User: The binder covers a mostly helical surface, edged by strands and loops, on a ParB N-terminal domain-containing protein from Bacillota.

The target sequence, possibly one domain of that protein: MQKTAQLKVLPVGVLKPAAYNPRKKLKPGDKEYEKIKNSITEFGFADPLVVNADMTIIGGHQRLTVAMDLGYTEVPCAVVDIDKVREKALNIALNKITGAWDDSLLADLLKDIENSDFDLGKTGFEPPEIETL

The starting 93-residue minibinder: MSSSSLLSSRRKRAFLISFFNYLKQLEDEEVSNLAVALVVSVTAGKKDLFRKFARKRGVDPEKIEKAIDLLVELYNSGNYSEDDFEEIRNILR

A model of the two together, with the target as the first chain:
Amino acid sequence: MQKTAQLKVLPVGVLKPAAYNPRKKLKPGDKEYEKIKNSITEFGFADPLVVNADMTIIGGHQRLTVAMDLGYTEVPCAVVDIDKVREKALNIALNKITGAWDDSLLADLLKDIENSDFDLGKTGFEPPEIETL
Amino acid sequence: MSSSSLLSSRRKRAFLISFFNYLKQLEDEEVSNLAVALVVSVTAGKKDLFRKFARKRGVDPEKIEKAIDLLVELYNSGNYSEDDFEEIRNILR
């Protein structure tokens, strides 16, 4: 029997976007925005976000955007607890499901793994986001 | 409502979450890194990048293809267990 990630309902205000996430900021009127809006209106927010233990959003940025516009103050989340290299990897894989993909991110990830003498998990800091500030 | 497409996406997300939770539990960092490269490369349709990455790290070509085939099967079917994840680990070991 297999256990999945912990499902939690979290306030939208504690959730943080990932700096490396490709921005697909949806607006009312966009085709994909209206699809998501119709789905949430008809069925509720049934498809949890994917969020790391530090509240970084790994997947579901677009659904969150629409839910917040609809007045949601909290959303269901599947919570994982992984280091920043694996967080980026999971984000890349999740974005591929939705078709939002950047080949340069995969190349960067594989390079980061090859150069893992500097183990981001061992140091405990968040270097990629710091580099982009 | 595209319920078949929505269920397929949910199934793939559940697979990824489960796989990454399994990888967190692995003590062998080299095998864990190979598994991360495998899942991201395969889901991105970039199997050749994994082949190059794994060959550089000394993985036998026969094992590389076995790992790819198993991951593709599990990811696309959504039928997986911890035993399947352990099989991938053993292939990459």
């Amino acid at each position: 029997m297999q256990k999945t990630a912990q499902l939690k309902v979290l306030p939208v205000g504690v959730l943080k976007p990932a700096a490396y996430n490709p921005r697909k900021k949806l607006k009312p009127g966009d085709k994909e925005y209206e699809k998501i809006k119709n789905s949430i209106t008809e069925f509720g927010f049934a498809d949890p976000l994917v969020v790391n233990a530090d509240m970084t959003i790994i997947g579901g940025h677009q659904r969150l955007t629409v839910a917040m516009d609809l007045g949601y103050t909290e959303v269901p989340c599947a919570v994982v607890d992984i280091d920043k290299v694996r967080e980026k990897a999971l984000n890349i894989a999740l974005n591929k499901i939705t078709g939002a993909w950047d080949d340069s991110l995969l190349a960067d990830l594989l390079k980061d793994i090859e150069n893992s003498d500097f183990d981001l998990g061992k140091t405990g800091f968040e270097p990629p986001e710091i580099e982009t500030l | 409502m595209s319920s078949s497409s929505l269920l397929s996406s949910r199934r793939k997300r559940a697979f990824l979450i489960s796989f990454f939770n399994y990888l967190k539990q692995l003590e062998d960092e080299e095998v864990s890194n190979l598994a991360v490269a495998l899942v991201v490369s395969v889901t991105a349709g970039k199997k050749d990048l994994f082949r190059k990455f794994a060959r550089k790290r000394g993985v036998d070509p026969e094992k590389i293809e076995k790992a790819i085939d198993l991951l593709v099967e599990l990811y696309n079917s959504g039928n997986y267990s911890e035993d399947d994840f352990e099989e991938i680990r053993n292939i990459l070991r």

How do they meet?

Advisor: Binder helix 1 lies against target A89, L90, A93 and L94, while helices 2 and 3 cover target L106, L110 and I113. Charged target residues, including D47, R86, D103 and E114, offer polar partners. All structures and outcomes here are computed, with no experimental measurement behind them.

User: In the binder, L16 rests against target A93 and L94, and loop residue Y80 against target Q2. Say we introduce L16I and Y80T. Gain, loss, or no real change in predicted binding?

Advisor: Loss. I16 keeps the same partners, but T80 leaves Q2, and binder I17 and F53 lose contact with target A5 and E114, respectively. Either substitution could be responsible.

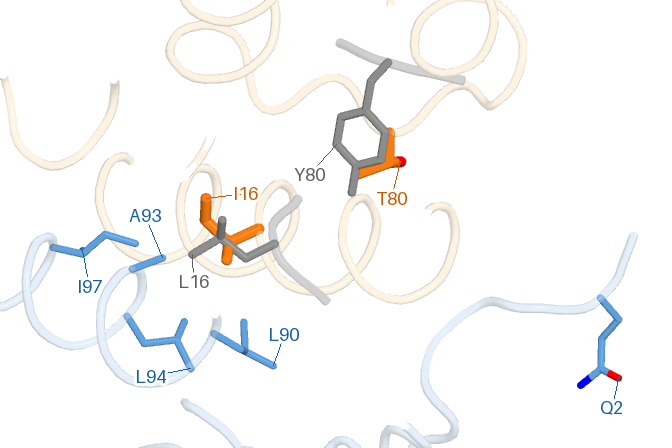
L16I and Y80T near target Q2, A93 and L94, with old side chains gray, new ones orange and target residues blue. Throughout, dashed lines are the polar contacts of just the one model drawn; a bond that most other predictions lack is treated as absent in the text.

User: On binder helix 1, R13 forms a salt bridge with target D47, touches L94 and sits near the like-charged R63. Binder S18 grazes target K3 and T4. Would R13F with S18F be a step backward?

Advisor: Yes, predicted binding worsens. The variant has no reliable placement on the target. Losing the salt bridge may matter, though S18F could also contribute.

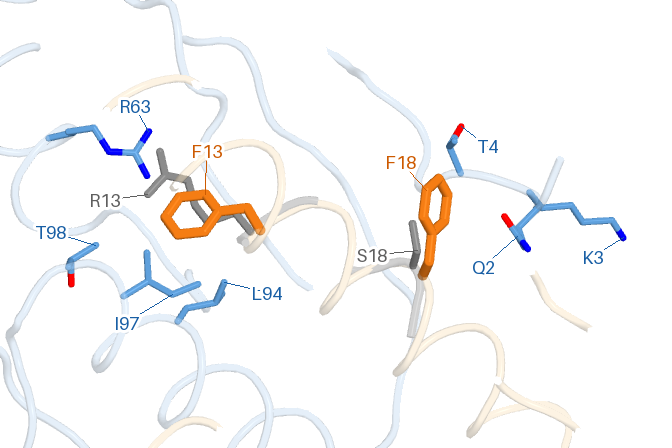
R13F and S18F with target K3, T4, R63 and L94.

User: F53, on binder helix 3, lies against target L110, I113 and E114. Does F53W weaken the modelled interaction?

Advisor: No, it is essentially unaffected. Tryptophan meets the same residues, suggesting that a larger ring fits but adds little. The starting sequence remains the working design.

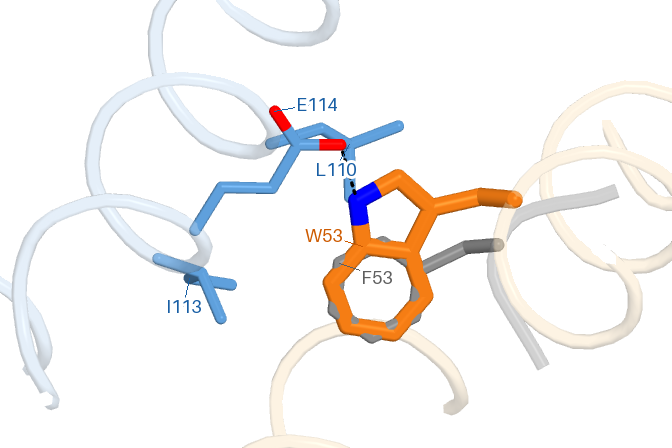
F53W with target L110, I113 and E114.

User: F20, on binder helix 1, nestles against target R86, A89 and L90. Up, down, or flat: predicted binding after F20Y?

Advisor: Down sharply, and no dependable bound arrangement emerges. Tyrosine adds only a hydroxyl, so this largely nonpolar site may lack the room or the hydrogen-bond partner for it.

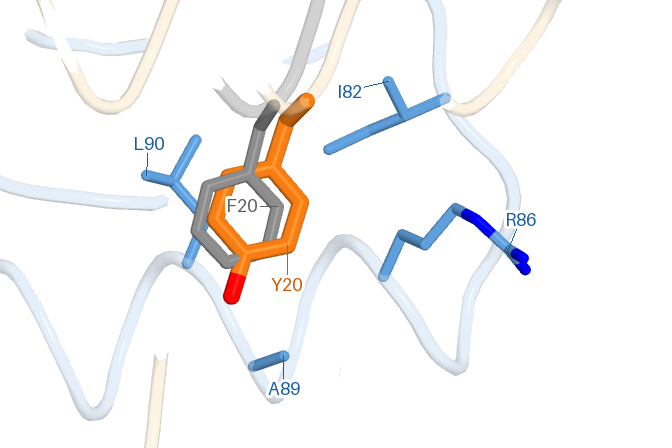
F20Y with target I82, R86, A89 and L90.

User: V36, on binder helix 2, touches target R86 and I113. Would V36T disrupt predicted binding?

Advisor: No, it is predicted to enhance it. T36 trades those packing contacts for a hydrogen bond to R86. Threonine is shaped much like valine, so it probably supplies a polar partner without crowding. V36T enters the working design.

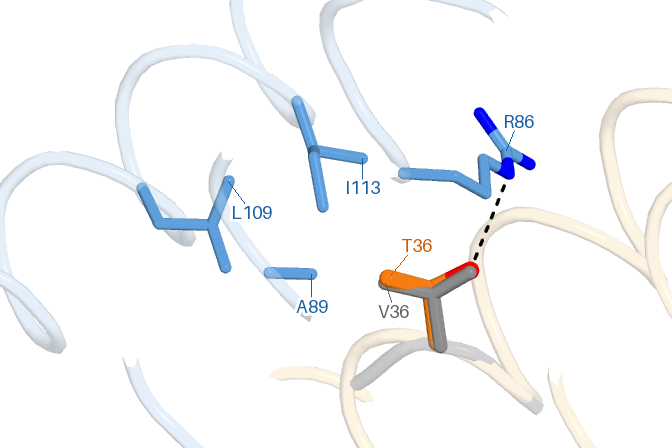
V36T with target R86 and I113.

User: Further along that helix, V40 contacts target A89, I92, L106 and L109, while binder S41 skims target L106 and L110. True or false: V40L with S41A makes a weaker predicted binder.

Advisor: True, it is expected to be weaker. L40 keeps the same neighbours, and A41 has no lasting contact. Binder L16 gains target I97 and binder R57 gains target E114, so the contacts do not explain the decline.

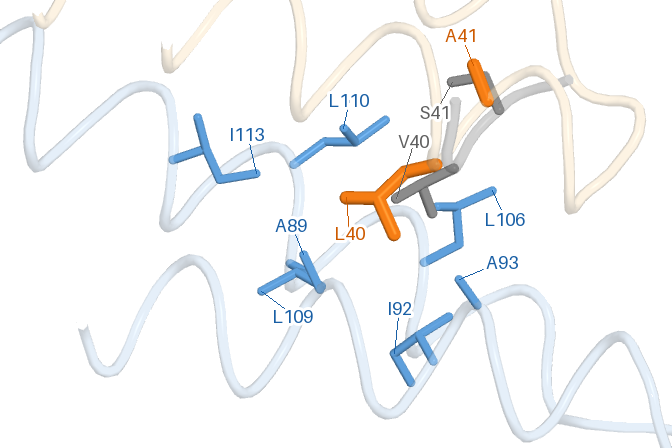
V40L and S41A with target A89, I92, L106 and L109.

User: N21, on binder helix 1, touches target T4, and A44, on helix 2, touches target W101. Say we make N21A and A44G. Gain, loss, or no real change?

Advisor: A predicted gain. A21 still meets T4, and G44 only brushes target K96 and W101. Binder V40 now reaches W101, while binder L16 loses target L94. Removing the methyl at 44 may let W101 settle against V40, but neither substitution is tested alone. Both carry forward.

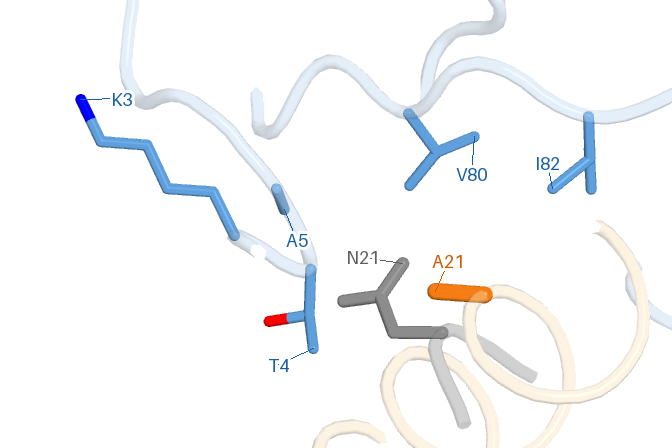
N21A with target K3, T4 and A5.

User: Binder R13 still contacts target D47 and L94, and binder F53 contacts target L110, I113 and E114. Would R13F with F53I be a step backward?

Advisor: Yes, computed binding worsens greatly. F13 lies against target L94 and I97 without the salt bridge, and I53 merely grazes target D117. Binder K46 loses its bridge to target D103, and helix 2 loses some packing. Both the missing charge and the missing ring at 53 plausibly contribute.

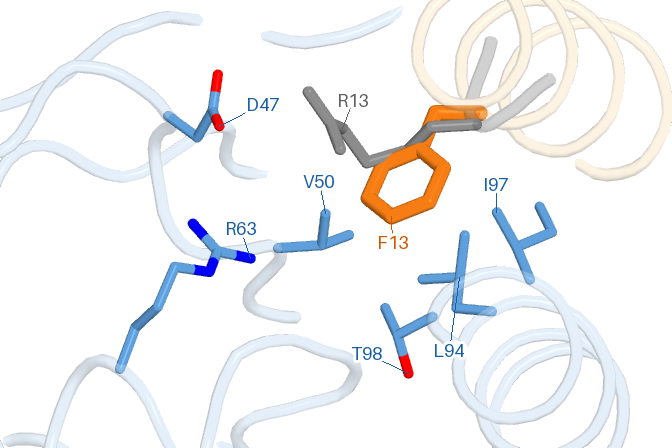
R13F with target D47, L94 and I97.

User: Q25, on binder helix 1, makes only glancing contact with target Q2. Does Q25A weaken the modelled interaction?

Advisor: Yes, severely, and the binder's position becomes uncertain. So faint a contact does not explain so large an effect.

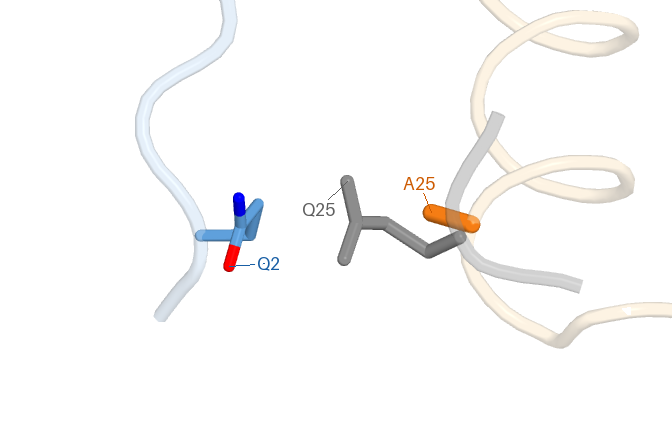
Q25A with target Q2, the variant laid onto the earlier design's pose.

User: On binder helix 2, E30 has no consistent target partner, and S32 hydrogen-bonds to target R86. Up, down, or flat: predicted binding after E30Q and S32N?

Advisor: Up. Q30 lightly touches target D117 and L120, while N32 only brushes R86. Binder L16 regains target L94, and binder A21 leaves target T4. Removing a negative charge near D117 may help, although the two substitutions cannot be separated. Both join the working design.

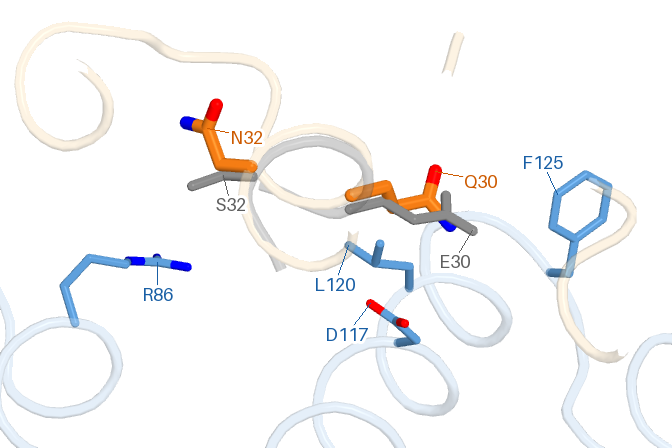
E30Q and S32N with target R86, D117 and L120.

User: Binder Q25 now rests against target K3, and binder Y80 just reaches target Q2. Would Q25L with Y80R disrupt predicted binding?

Advisor: Yes, badly. L25 keeps K3, but R80 finds no stable partner, the binder shifts, and its V40 loses target I92. The shift may be what costs, and either substitution could cause it.

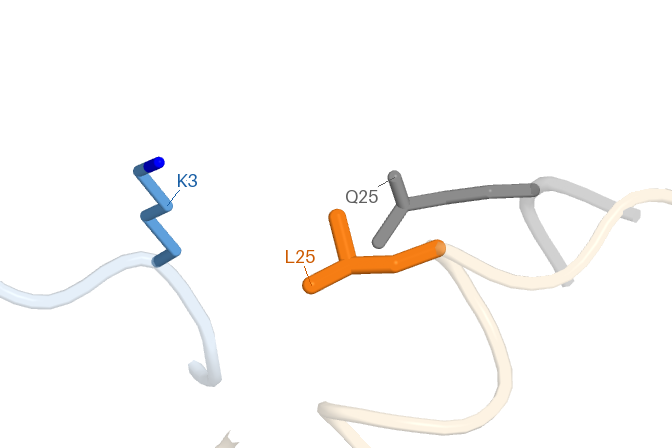
Q25L with target K3.

User: L49, on binder helix 3, sits against target L106 and L110. True or false: L49E weakens predicted binding.

Advisor: False; it barely shifts. E49 keeps L106 and loses L110, while helix 1 gains contacts with target A46, D47 and V80, perhaps compensating. The working design keeps leucine.

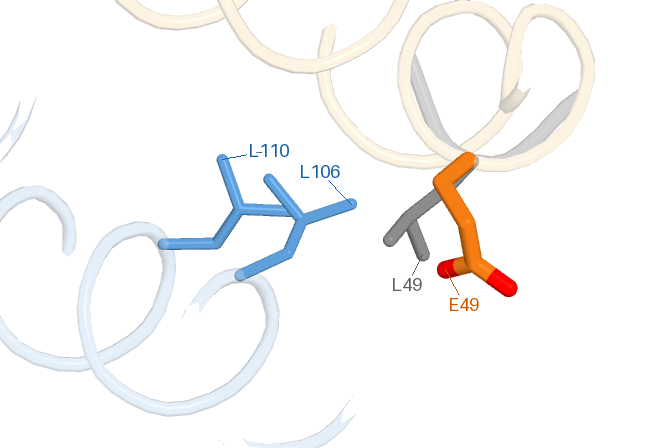
L49E with target L106 and L110.

User: Say we put F20N where the binder's ring meets target R86, A89 and L90. Gain, loss, or no real change?

Advisor: A large predicted loss. N20 retains only R86. Together with F20Y, this suggests that the site prefers a wholly nonpolar side chain of about phenylalanine's size.

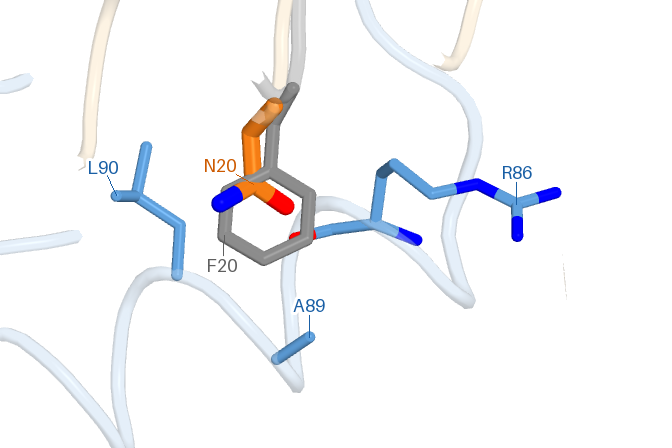
F20N with target R86, A89 and L90.

User: Binder loop residue K46 pairs with target D103 and leans on L106. Would K46Y, together with F20E at that same ring site, be a step backward?

Advisor: Yes, expected binding is far worse. Y46 touches target W101, D103 and L106 and hydrogen-bonds to D103, replacing the salt bridge. E20 keeps target R86 and L90 but loses A89. A charge on that nonpolar patch is a likely cause, given the other position 20 variants, though K46Y's share is unknown.

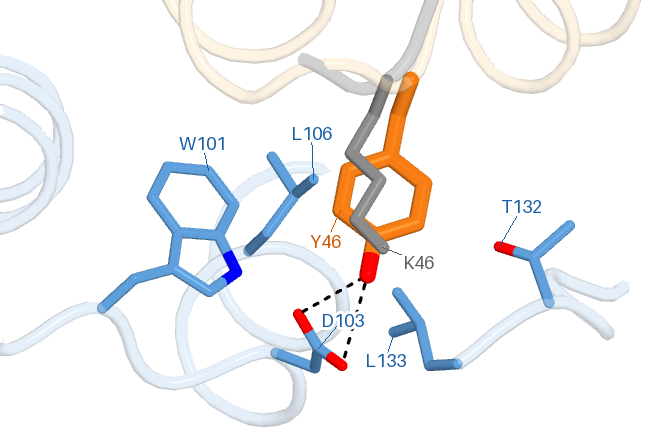
K46Y with target W101, D103 and L106.

User: F85, on binder helix 5, makes no sustained contact with the target. Does F85R weaken the modelled interaction?

Advisor: Yes, it does. R85 grazes target Q2. Binder R13 gains a hydrogen bond to the backbone of target P48 but also approaches the positive R63. These mixed changes give no clear explanation; F85 may support the binder's own fold.

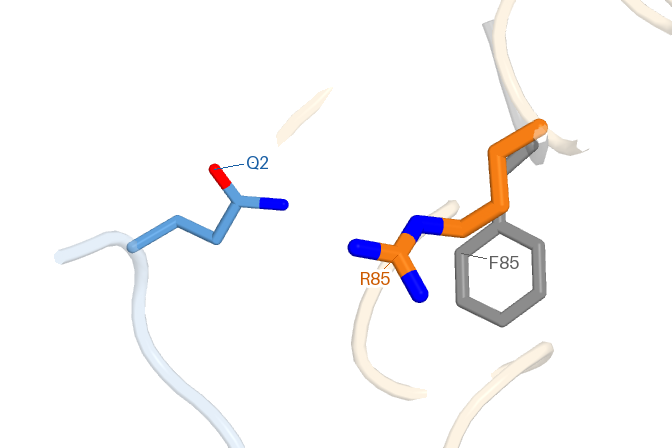
F85R with target Q2.

User: Binder R13 bridges to target D47 and touches L94, while K56, on binder helix 3, bridges to target E114. Up, down, or flat: predicted binding after R13Y and K56H?

Advisor: Far down, with no trustworthy placement from which to read contacts. Tyrosine is neutral and histidine mostly so, which probably costs both salt bridges.

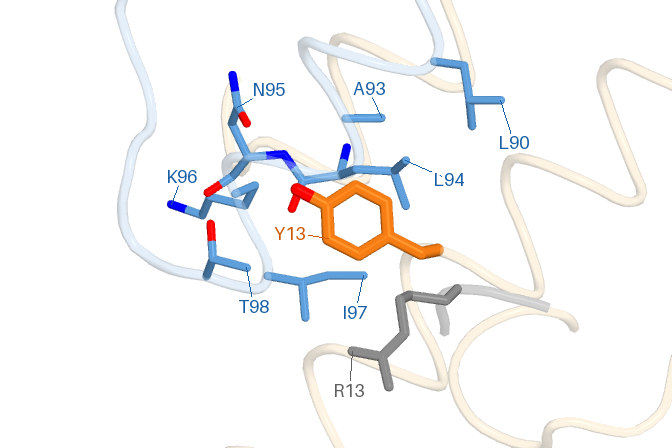
R13Y with target L94 and I97, the variant laid onto the earlier design's pose.

User: Which design comes out best?

Advisor: The one carrying N21A, E30Q, S32N, V36T and A44G, which is predicted to bind far better than the start and has a confidently modelled interface.

Its sequence: MSSSSLLSSRRKRAFLISFFAYLKQLEDEQVNNLATALVVSVTGGKKDLFRKFARKRGVDPEKIEKAIDLLVELYNSGNYSEDDFEEIRNILR

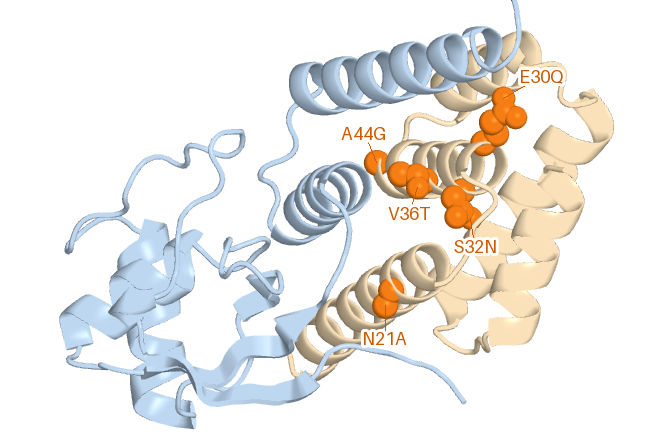
The final complex, with the target pale blue, the binder pale orange and side chains that differ from the start as orange spheres.

User: What does this target want from a binder?

Advisor: The predictions favor a nonpolar centre: binder L16 against target A93 and L94, binder F20 against target A89 and L90, a compact V40 reaching target I92, W101 and L106, and an aromatic residue at 53 over target L110 and I113. Around it, they favor a small hydrogen-bonding threonine at 36 for target R86. Positive side chains at binder 13, 46 and 56 pair with target D103's fellow acids D47 and E114 at either end and with D103 itself in between. Their value is inferred from paired substitutions, as is that of small residues at 21 and 44 and neutral amides at 30 and 32.

The predictions argue against polar groups at binder position 20 and against replacing Q25 or F85, even though those two have little target contact. Tryptophan at 53 and glutamate at 49 appear tolerated, but bring no predicted gain.